# Substitutions in an antibody Fv modelled against ferrous iron transport protein A

Target, ferrous iron transport protein A from Limisphaerales (residues unprefixed): MRKKSHSVVRDLKECPHPDVCPLAHCLAGTSARIKRLSVTPDVAERLREMGVFEEQEVRLVLQGNNIICKVCNARVGISKRLAEHILVKPVNGAAKATD

Starting Fv (heavy chain H:, light chain L:, each numbered sequentially): VH: DVQLQESGPSLVKPSQTLSLTCSVTGDSIELDFWSWIRKFPGNRLEYMGYVFKEDNTYYNPSLKSRISITRDTSKNQYYLDLNSVTTEDTATYYCANLMLEYWGQGTLVTVSA VL: DIVLTQSPATLSVTPGNSVSLSCRASQSISDVLHWYQQKSHESPRLLIKYASERASGIPSRFRGRGRGTRFRLSINSVETEDFGMYFCQQSNSSNLTFGGGTKLEIK

Structure prediction before any mutation:
Amino acid sequence: MRKKSHSVVRDLKECPHPDVCPLAHCLAGTSARIKRLSVTPDVAERLREMGVFEEQEVRLVLQGNNIICKVCNARVGISKRLAEHILVKPVNGAAKATD
Amino acid sequence: DVQLQESGPSLVKPSQTLSLTCSVTGDSIELDFWSWIRKFPGNRLEYMGYVFKEDNTYYNPSLKSRISITRDTSKNQYYLDLNSVTTEDTATYYCANLMLEYWGQGTLVTVSA
Amino acid sequence: DIVLTQSPATLSVTPGNSVSLSCRASQSISDVLHWYQQKSHESPRLLIKYASERASGIPSRFRGRGRGTRFRLSINSVETEDFGMYFCQQSNSSNLTFGGGTKLEIK
Repeated sequence: MRKKSHSVVRDLKECPHPDVCPLAHCLAGTSARIKRLSVTPDVAERLREMGVFEEQEVRLVLQGNNIICKVCNARVGISKRLAEHILVKPVNGAAKATD
Repeated sequence: DVQLQESGPSLVKPSQTLSLTCSVTGDSIELDFWSWIRKFPGNRLEYMGYVFKEDNTYYNPSLKSRISITRDTSKNQYYLDLNSVTTEDTATYYCANLMLEYWGQGTLVTVSA
Repeated sequence: DIVLTQSPATLSVTPGNSVSLSCRASQSISDVLHWYQQKSHESPRLLIKYASERASGIPSRFRGRGRGTRFRLSINSVETEDFGMYFCQQSNSSNLTFGGGTKLEIK
């Protein structure tokens, strides 16, 4: 699967680390690139089979008790608890306005 | 907040099947992995396995010929079945989410004649 | 399987003093080691994830460190509510394993 090396859409919020933060903390409408699946190897394989894998870009569609992401042309749902263990990097080139 | 509670018999005879239920409240079980763990006398903890959607499971290799973990999203419950038990299966059984952040209170199951 | 060896088995301490608990892995597990507290008649409570990250609501007197095969949990100025069992647990392999535990008891 080919991935864009550059994607820029929106900021992630409440990121505890400058480089990565949990998918669960992203706002709906943000886009992010998956950097680490901090789960067991077997669970990581289950997530990869769903299209949730390292360097994949996702867009959050819905944020609540469950997280709905758009991955390519499909929607993927996972619990917010599980999304706490999927580390992402915001995909954005939008600087704050130079107001 | 998710809450988990184990239920089932506290006494099971050798060679029978141990069957436990985990009732989950406060959130749906549909989109998460759900685990069983047990603690033997003497404080040894053993991860037993998980269940996910579409009957995806993982079982501890030491148990996989005897264990079945299933779920029923309409009841928001998931289940442990452990076949052919012996006295060595006497333990406190816990349900928990995959990353072991939320645990049930635990239920002691004694296997004896 | 990855074997986690905790030491000491029992640690007696006067409240107010500090302690350090060890967990050693039989092979490298990077930082994928977690610490739990379990008091009598309670379920385990997650304290530290990924060697050094405190779980939500965990007091700052609990600190974890380590990488590879050697890990430690430190408790600065032990309080009376800290007595109980402490377990390390790894999730670097699909077959999750726990250490044998350290009992922290009042001296």

All structures and outcomes below are computed predictions, and none has been tested experimentally.

## Lysine in place of H:Phe33 and phenylalanine in place of H:Tyr50

H:Phe33 in CDR-H1 rests against target Val43, Arg46 and Leu82, while H:Tyr50 in CDR-H2 hydrogen-bonds to Asp42 and contacts Val43. In this mutant, interaction with the target is predicted to be strongly disfavoured, and the starting design stays.

The complex cannot be modelled reliably. Lysine would bring positive charge to a largely hydrophobic patch beside Arg46, and phenylalanine lacks the hydroxyl that bonds to Asp42. Either could be responsible.

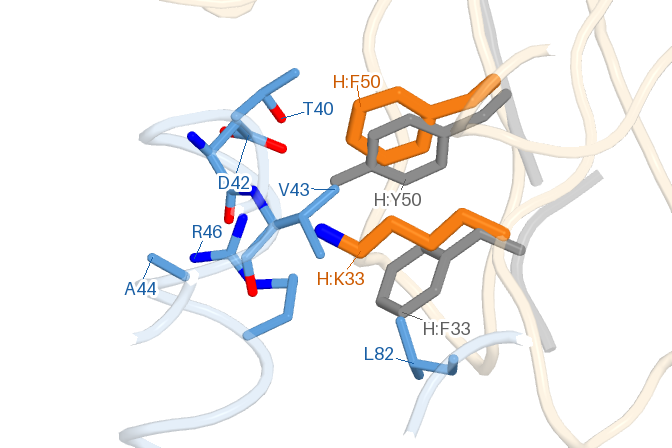
Lysine in place of H:Phe33 and phenylalanine in place of H:Tyr50, overlaid on the earlier pose, with old side chains gray, new ones orange and target residues, including Asp42, Val43, Arg46 and Leu82, blue. These views use one predicted model apiece and draw its polar contacts as dashes; only those that persist from model to model count as bonds in the text.

## Arginine in place of L:Asn92

L:Asn92 in CDR-L3 only grazes target Pro41. The mutant is predicted to bind about as strongly as the best design so far and is not kept. Arginine also just brushes Pro41, so its length and charge apparently find no partner.

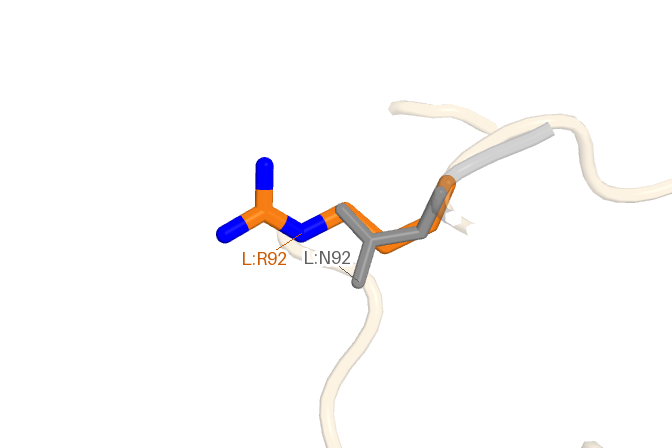
Arginine in place of L:Asn92, with no target residue near enough to draw.

## Aspartate in place of L:Glu53 and proline in place of L:Ser93

L:Glu53 in CDR-L2 has no persistent target contact, and L:Ser93 in CDR-L3 skims Thr40 and Pro41. The predicted outcome is a large loss of affinity, and both substitutions are dropped.

No dependable pose emerges, and the sparse original contacts do not explain why. Proline might distort CDR-L3, but its effect cannot be separated from that of the shorter acid.

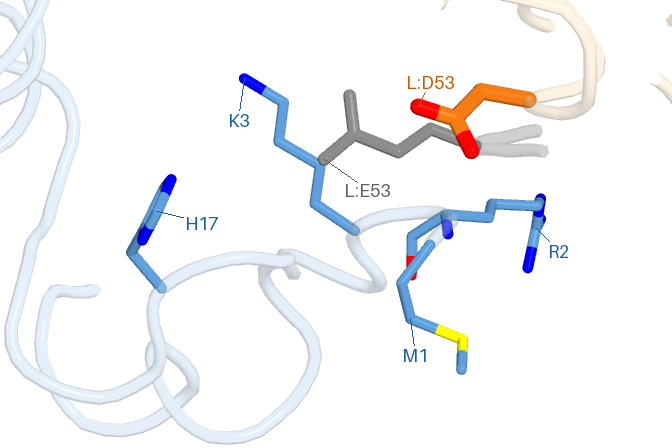
Aspartate in place of L:Glu53, with target Met1, Arg2, Lys3 and His17.

## Phenylalanine in place of H:Leu31

H:Leu31 in CDR-H1 lies against the target strand residues Asn66, Gly77 and Ile78, and its backbone hydrogen-bonds to that of Ser79. The substitution seems to do little to predicted binding, so leucine stays.

Phenylalanine preserves these interactions and adds packing against Ser79. The site probably accommodates either hydrophobic side chain, and the backbone bond needs neither in particular.

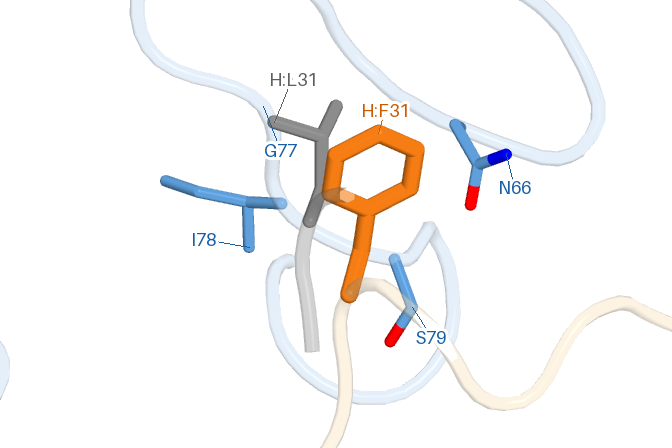
Phenylalanine in place of H:Leu31, with target Asn66, Gly77, Ile78 and Ser79.

## Leucine in place of H:Asp27

H:Asp27 in CDR-H1 contacts target Asn65 and forms a salt bridge with Arg81. All told, the mutant is predicted to bind more weakly and is set aside. Its placement is uncertain, but leucine cannot pair with the charge of Arg81, which plausibly accounts for the loss.

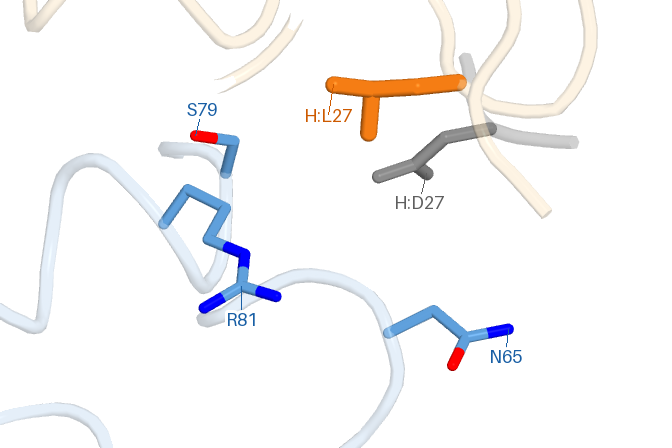
Leucine in place of H:Asp27, with target Asn65, Ser79 and Arg81.

## Lysine in place of H:Ser28

H:Ser28 in CDR-H1 makes only glancing contact with target Arg81. With lysine here, interaction is predicted to be disfavoured, and serine is retained. The pose is unreliable, so repulsion between lysine and Arg81 is only a possible explanation.

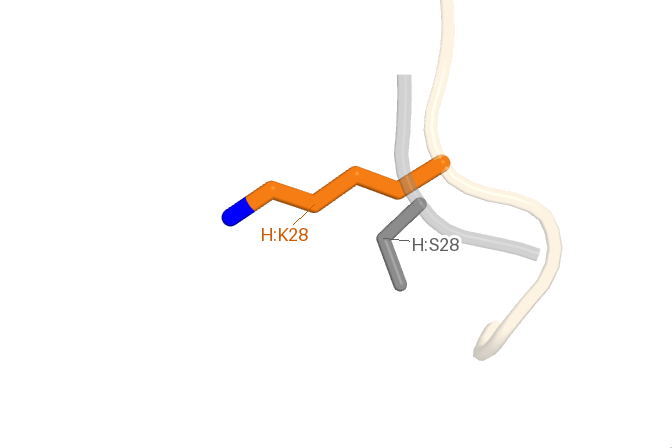
Lysine in place of H:Ser28, with no target residue within drawing range.

## Glycine in place of H:Tyr58 and glycine in place of L:Asn92

H:Tyr58 in CDR-H2 brushes target Asp42, and L:Asn92 brushes Pro41. This mutant is predicted to bind more strongly than the best design so far and replaces it.

Both glycines remain marginal to the interface, but L:Ser94 now lies against Asp42. Added flexibility may let CDR-L3 settle onto the start of that target helix, although neither substitution can be credited alone.

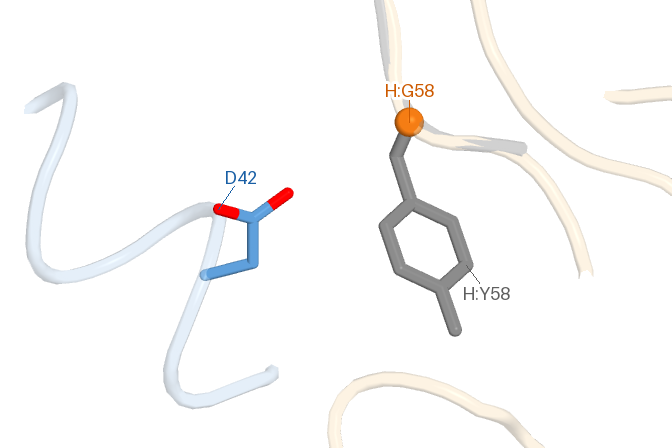
Glycine in place of H:Tyr58, with target Asp42.

## Arginine in place of L:Ser94

L:Ser94 in CDR-L3 contacts target Asp42 and hydrogen-bonds to its backbone. The predicted result is a loss of affinity, so serine stays.

Arginine forms salt bridges with Asp42 and Glu45 but gives up the backbone bond. Elsewhere, H:Tyr50 loses contact with Val43, and L:Tyr50 loses a hydrogen bond to His85. The long side chain may shift the interface at a cost that the new charge pairs do not repay.

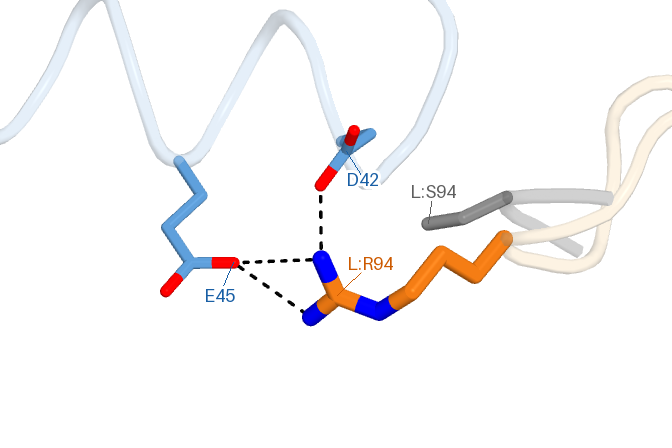
Arginine in place of L:Ser94, with target Asp42 and Glu45 and the old binder overlaid on the new pose.

## Threonine in place of H:Ser28 and phenylalanine in place of H:Leu98

H:Ser28 lies at the fringe of target Arg81, while H:Leu98 in CDR-H3 presses against Val43. Together the substitutions seem to hurt predicted binding, and neither is kept.

Threonine grazes Asn66 and Arg81, and phenylalanine reaches Val39 and Thr40 as well as Val43. The wider contact does not explain the loss, which could stem from added bulk at either position.

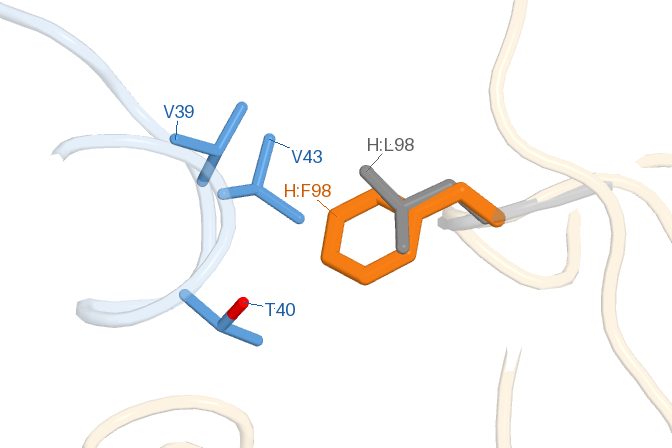
Phenylalanine in place of H:Leu98, with target Val39, Thr40 and Val43 and the old binder overlaid on the new pose.

## Glutamine in place of H:Lys53 and asparagine in place of L:Gly92

H:Lys53 in CDR-H2 now only skims target Met50, and L:Gly92 skims Pro41. Overall, the mutant is predicted to bind far more weakly and is discarded.

No trustworthy pose is obtained, and such light contacts offer little explanation. Restoring asparagine may undo a useful loop conformation, but removal of the lysine could equally matter.

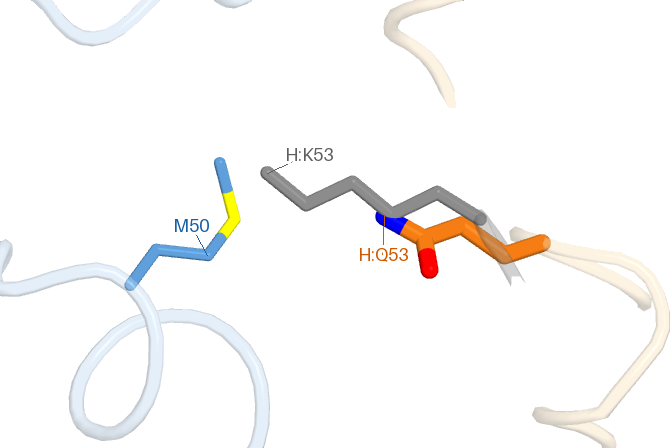
Glutamine in place of H:Lys53, with target Met50.

## Isoleucine in place of L:Leu96

L:Leu96 in CDR-L3 sits against target Thr40. With isoleucine, interaction is predicted to be disfavoured, so leucine remains. The Thr40 contact survives and does not account for the difference. Branching closer to the backbone may simply fit less well.

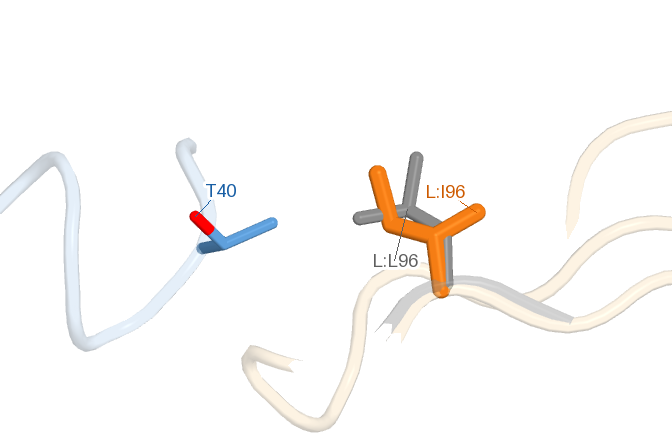
Isoleucine in place of L:Leu96, with target Thr40 and the old binder overlaid on the new pose.

## Phenylalanine in place of H:Tyr102

H:Tyr102 in CDR-H3 lies against target Arg81. Predicted binding is much weaker than in the best design so far, and tyrosine is retained.

The mutant cannot be placed with confidence. Only a hydroxyl is removed, which suggests that this group matters near Arg81, although the original contact is not a hydrogen bond and leaves the size of the loss unexplained.

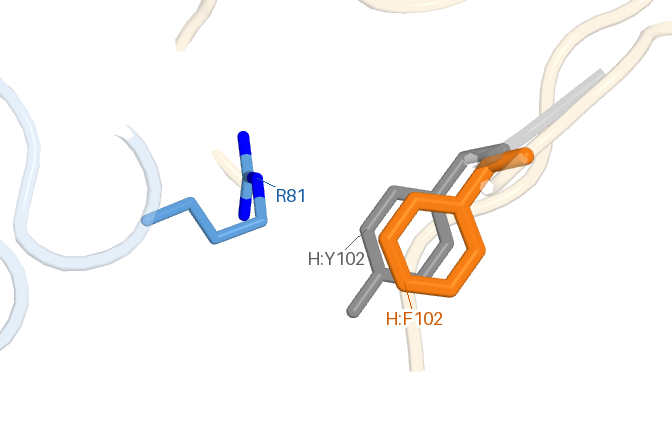
Phenylalanine in place of H:Tyr102, with target Arg81.

## Arginine in place of H:Tyr50

H:Tyr50 hydrogen-bonds to target Asp42 and contacts both Asp42 and Val43. The predicted outcome is a gain of affinity, and arginine is carried forward with the two glycines.

Arginine forms a salt bridge with Asp42 while giving up the tyrosine's packing. A positive hydrogen-bond donor probably suits this carboxylate better than a neutral hydroxyl does.

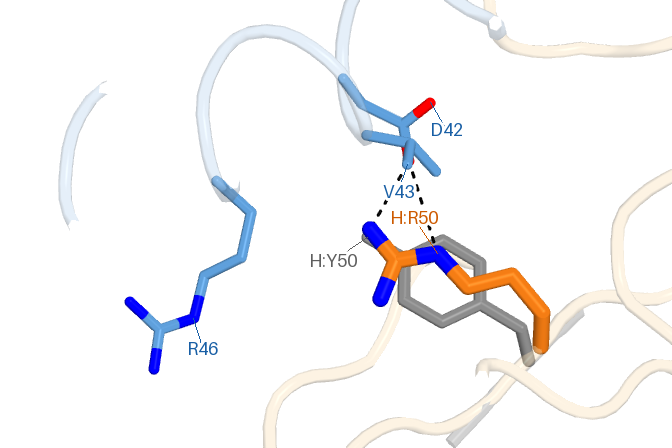
Arginine in place of H:Tyr50, with target Asp42, Val43 and Arg46.

## Methionine in place of H:Asp32 and aspartate in place of H:Asn56

H:Asp32 in CDR-H1 contacts and hydrogen-bonds to target Ser79 and forms a salt bridge with Arg81. H:Asn56 in CDR-H2 rests on Arg46. The pair seems to hurt predicted binding greatly and is dropped.

Methionine touches Arg81 and Leu82 but makes neither polar bond. The new aspartate pairs with Arg46, while H:Glu54 loses its own bridge to that residue. H:Tyr102 gains a hydrogen bond to Arg81, but H:Trp34 loses contact with Arg81 and H:Asp27 with Asn65. Disruption around Arg81 is a likely cause, though the substitutions are not tested separately.

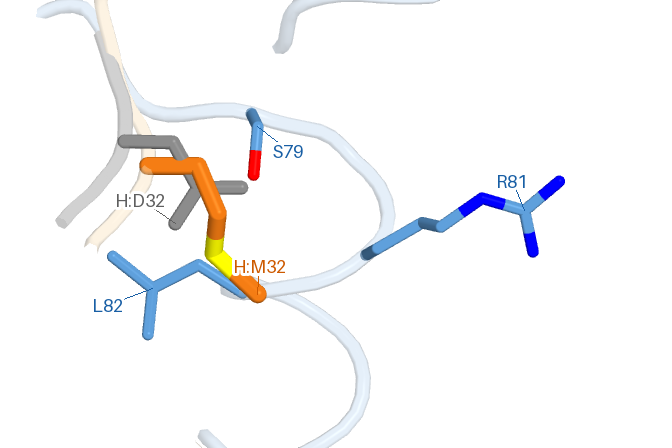
Methionine in place of H:Asp32, with target Ser79, Arg81 and Leu82.

## Arginine in place of H:Asp27 and threonine in place of L:Ser93

H:Asp27 contacts target Asn65 and Arg81, forming a salt bridge with the latter, while L:Ser93 grazes Thr40 and Pro41. Taken together, the substitutions are predicted to weaken binding sharply, and neither is adopted.

The pose is unresolved. Arginine would turn attraction to Arg81 into repulsion, consistent with the earlier loss with leucine here, but threonine may also contribute.

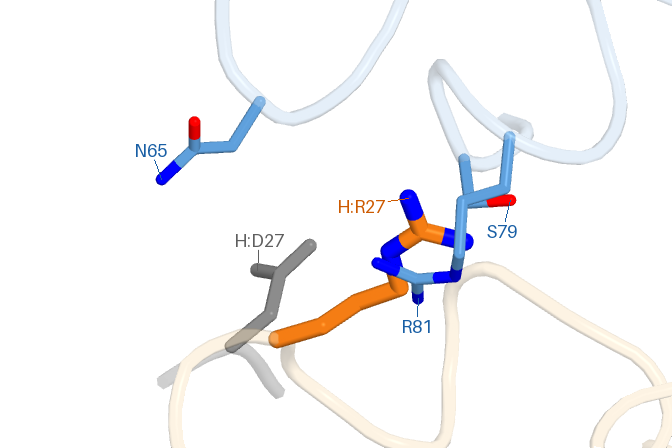
Arginine in place of H:Asp27, overlaid on the earlier pose with target Asn65, Ser79 and Arg81.

## Phenylalanine in place of H:Leu98

H:Leu98, which contacts target Val43, is now substituted alone. Interaction is predicted to be disfavoured, and leucine stays.

The ring again reaches Val39, Thr40 and Val43, while H:Val2 loses contact with Arg81. Phenylalanine is thus unfavourable by itself in this background, perhaps because its bulk nudges the heavy chain out of position.

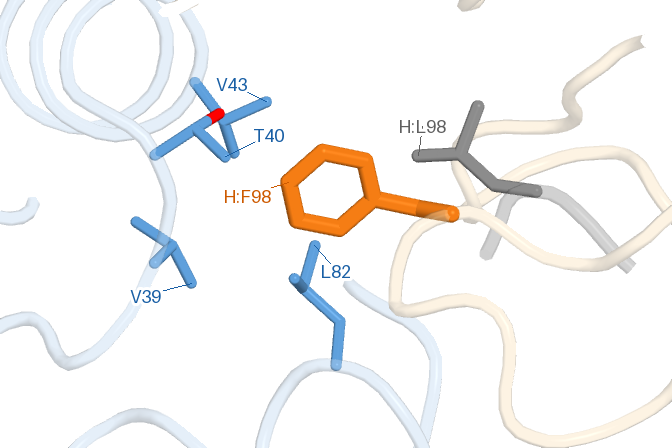
Phenylalanine in place of H:Leu98, with target Val39, Thr40, Val43 and Leu82.

## Tyrosine in place of H:Gly58

H:Gly58 makes only marginal contact with target Asp42, and this substitution restores the starting residue. Predicted binding is stronger than in the best design so far, and tyrosine is kept.

Tyrosine itself still only brushes Asp42. However, H:Arg50 gains a hydrogen bond to Thr40 and packing against Thr40 and Val43, while H:Asn56 leaves Arg46. The ring may help orient the arginine, a role it could not have had when position 50 was tyrosine.

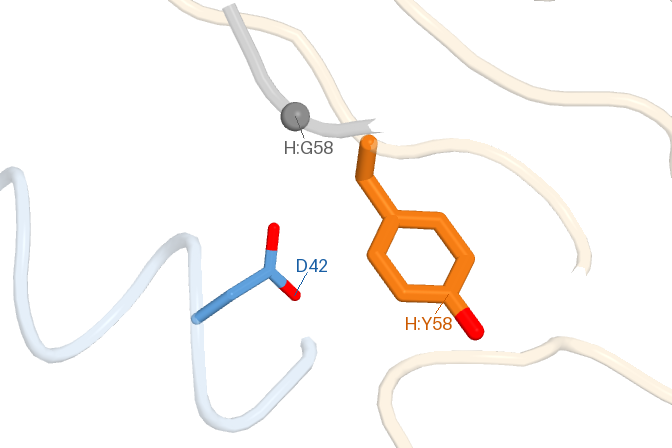
Tyrosine in place of H:Gly58, with target Asp42.

## Final design

The best design overall has arginine in place of H:Tyr50 and glycine in place of L:Asn92. Its interface is modelled with confidence, and it is predicted to bind far more strongly than the starting Fv.

Final sequence: VH: DVQLQESGPSLVKPSQTLSLTCSVTGDSIELDFWSWIRKFPGNRLEYMGRVFKEDNTYYNPSLKSRISITRDTSKNQYYLDLNSVTTEDTATYYCANLMLEYWGQGTLVTVSA VL: DIVLTQSPATLSVTPGNSVSLSCRASQSISDVLHWYQQKSHESPRLLIKYASERASGIPSRFRGRGRGTRFRLSINSVETEDFGMYFCQQSGSSNLTFGGGTKLEIK

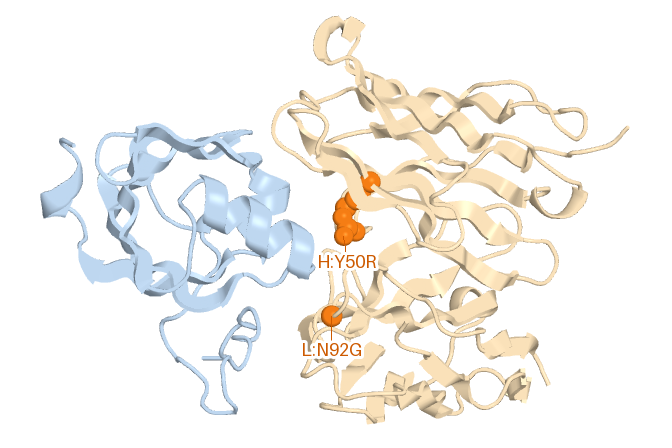
The final complex, with the target pale blue, the binder pale orange and side chains that differ from the start as orange spheres.

## What the predictions favour

Around target Arg81, the predictions favour the acids H:Asp27 and H:Asp32, flanked by H:Trp34 and H:Tyr102 with its hydroxyl intact. Target Asp42 is best met by H:Arg50, apparently supported by H:Tyr58, and by the small hydrogen-bonding L:Ser94. Glycine at L:92 belongs to the best design, although its contribution is never isolated.

Hydrophobic side chains carry much of the rest: H:Phe33 against Val43 and Leu82, H:Phe52 against Met50, H:Leu98 and H:Met99 against Val39, and L:Leu96 against Thr40. H:31 accepts leucine or phenylalanine while its backbone bonds to Ser79. The final model also has hydrogen bonds from H:Glu101 and L:Tyr50 to His85. Its other salt bridges, whose individual value is untested, join H:Glu54 to Arg46, L:Asp31 to Arg36, L:Glu53 to Arg10 and L:Arg67 to Glu14.

The predictions argue against removing acids or adding positive charge near Arg81, and against phenylalanine at H:98, isoleucine at L:96 and arginine at L:94. In these models, an extra contact or salt bridge tends not to help when established interactions are displaced.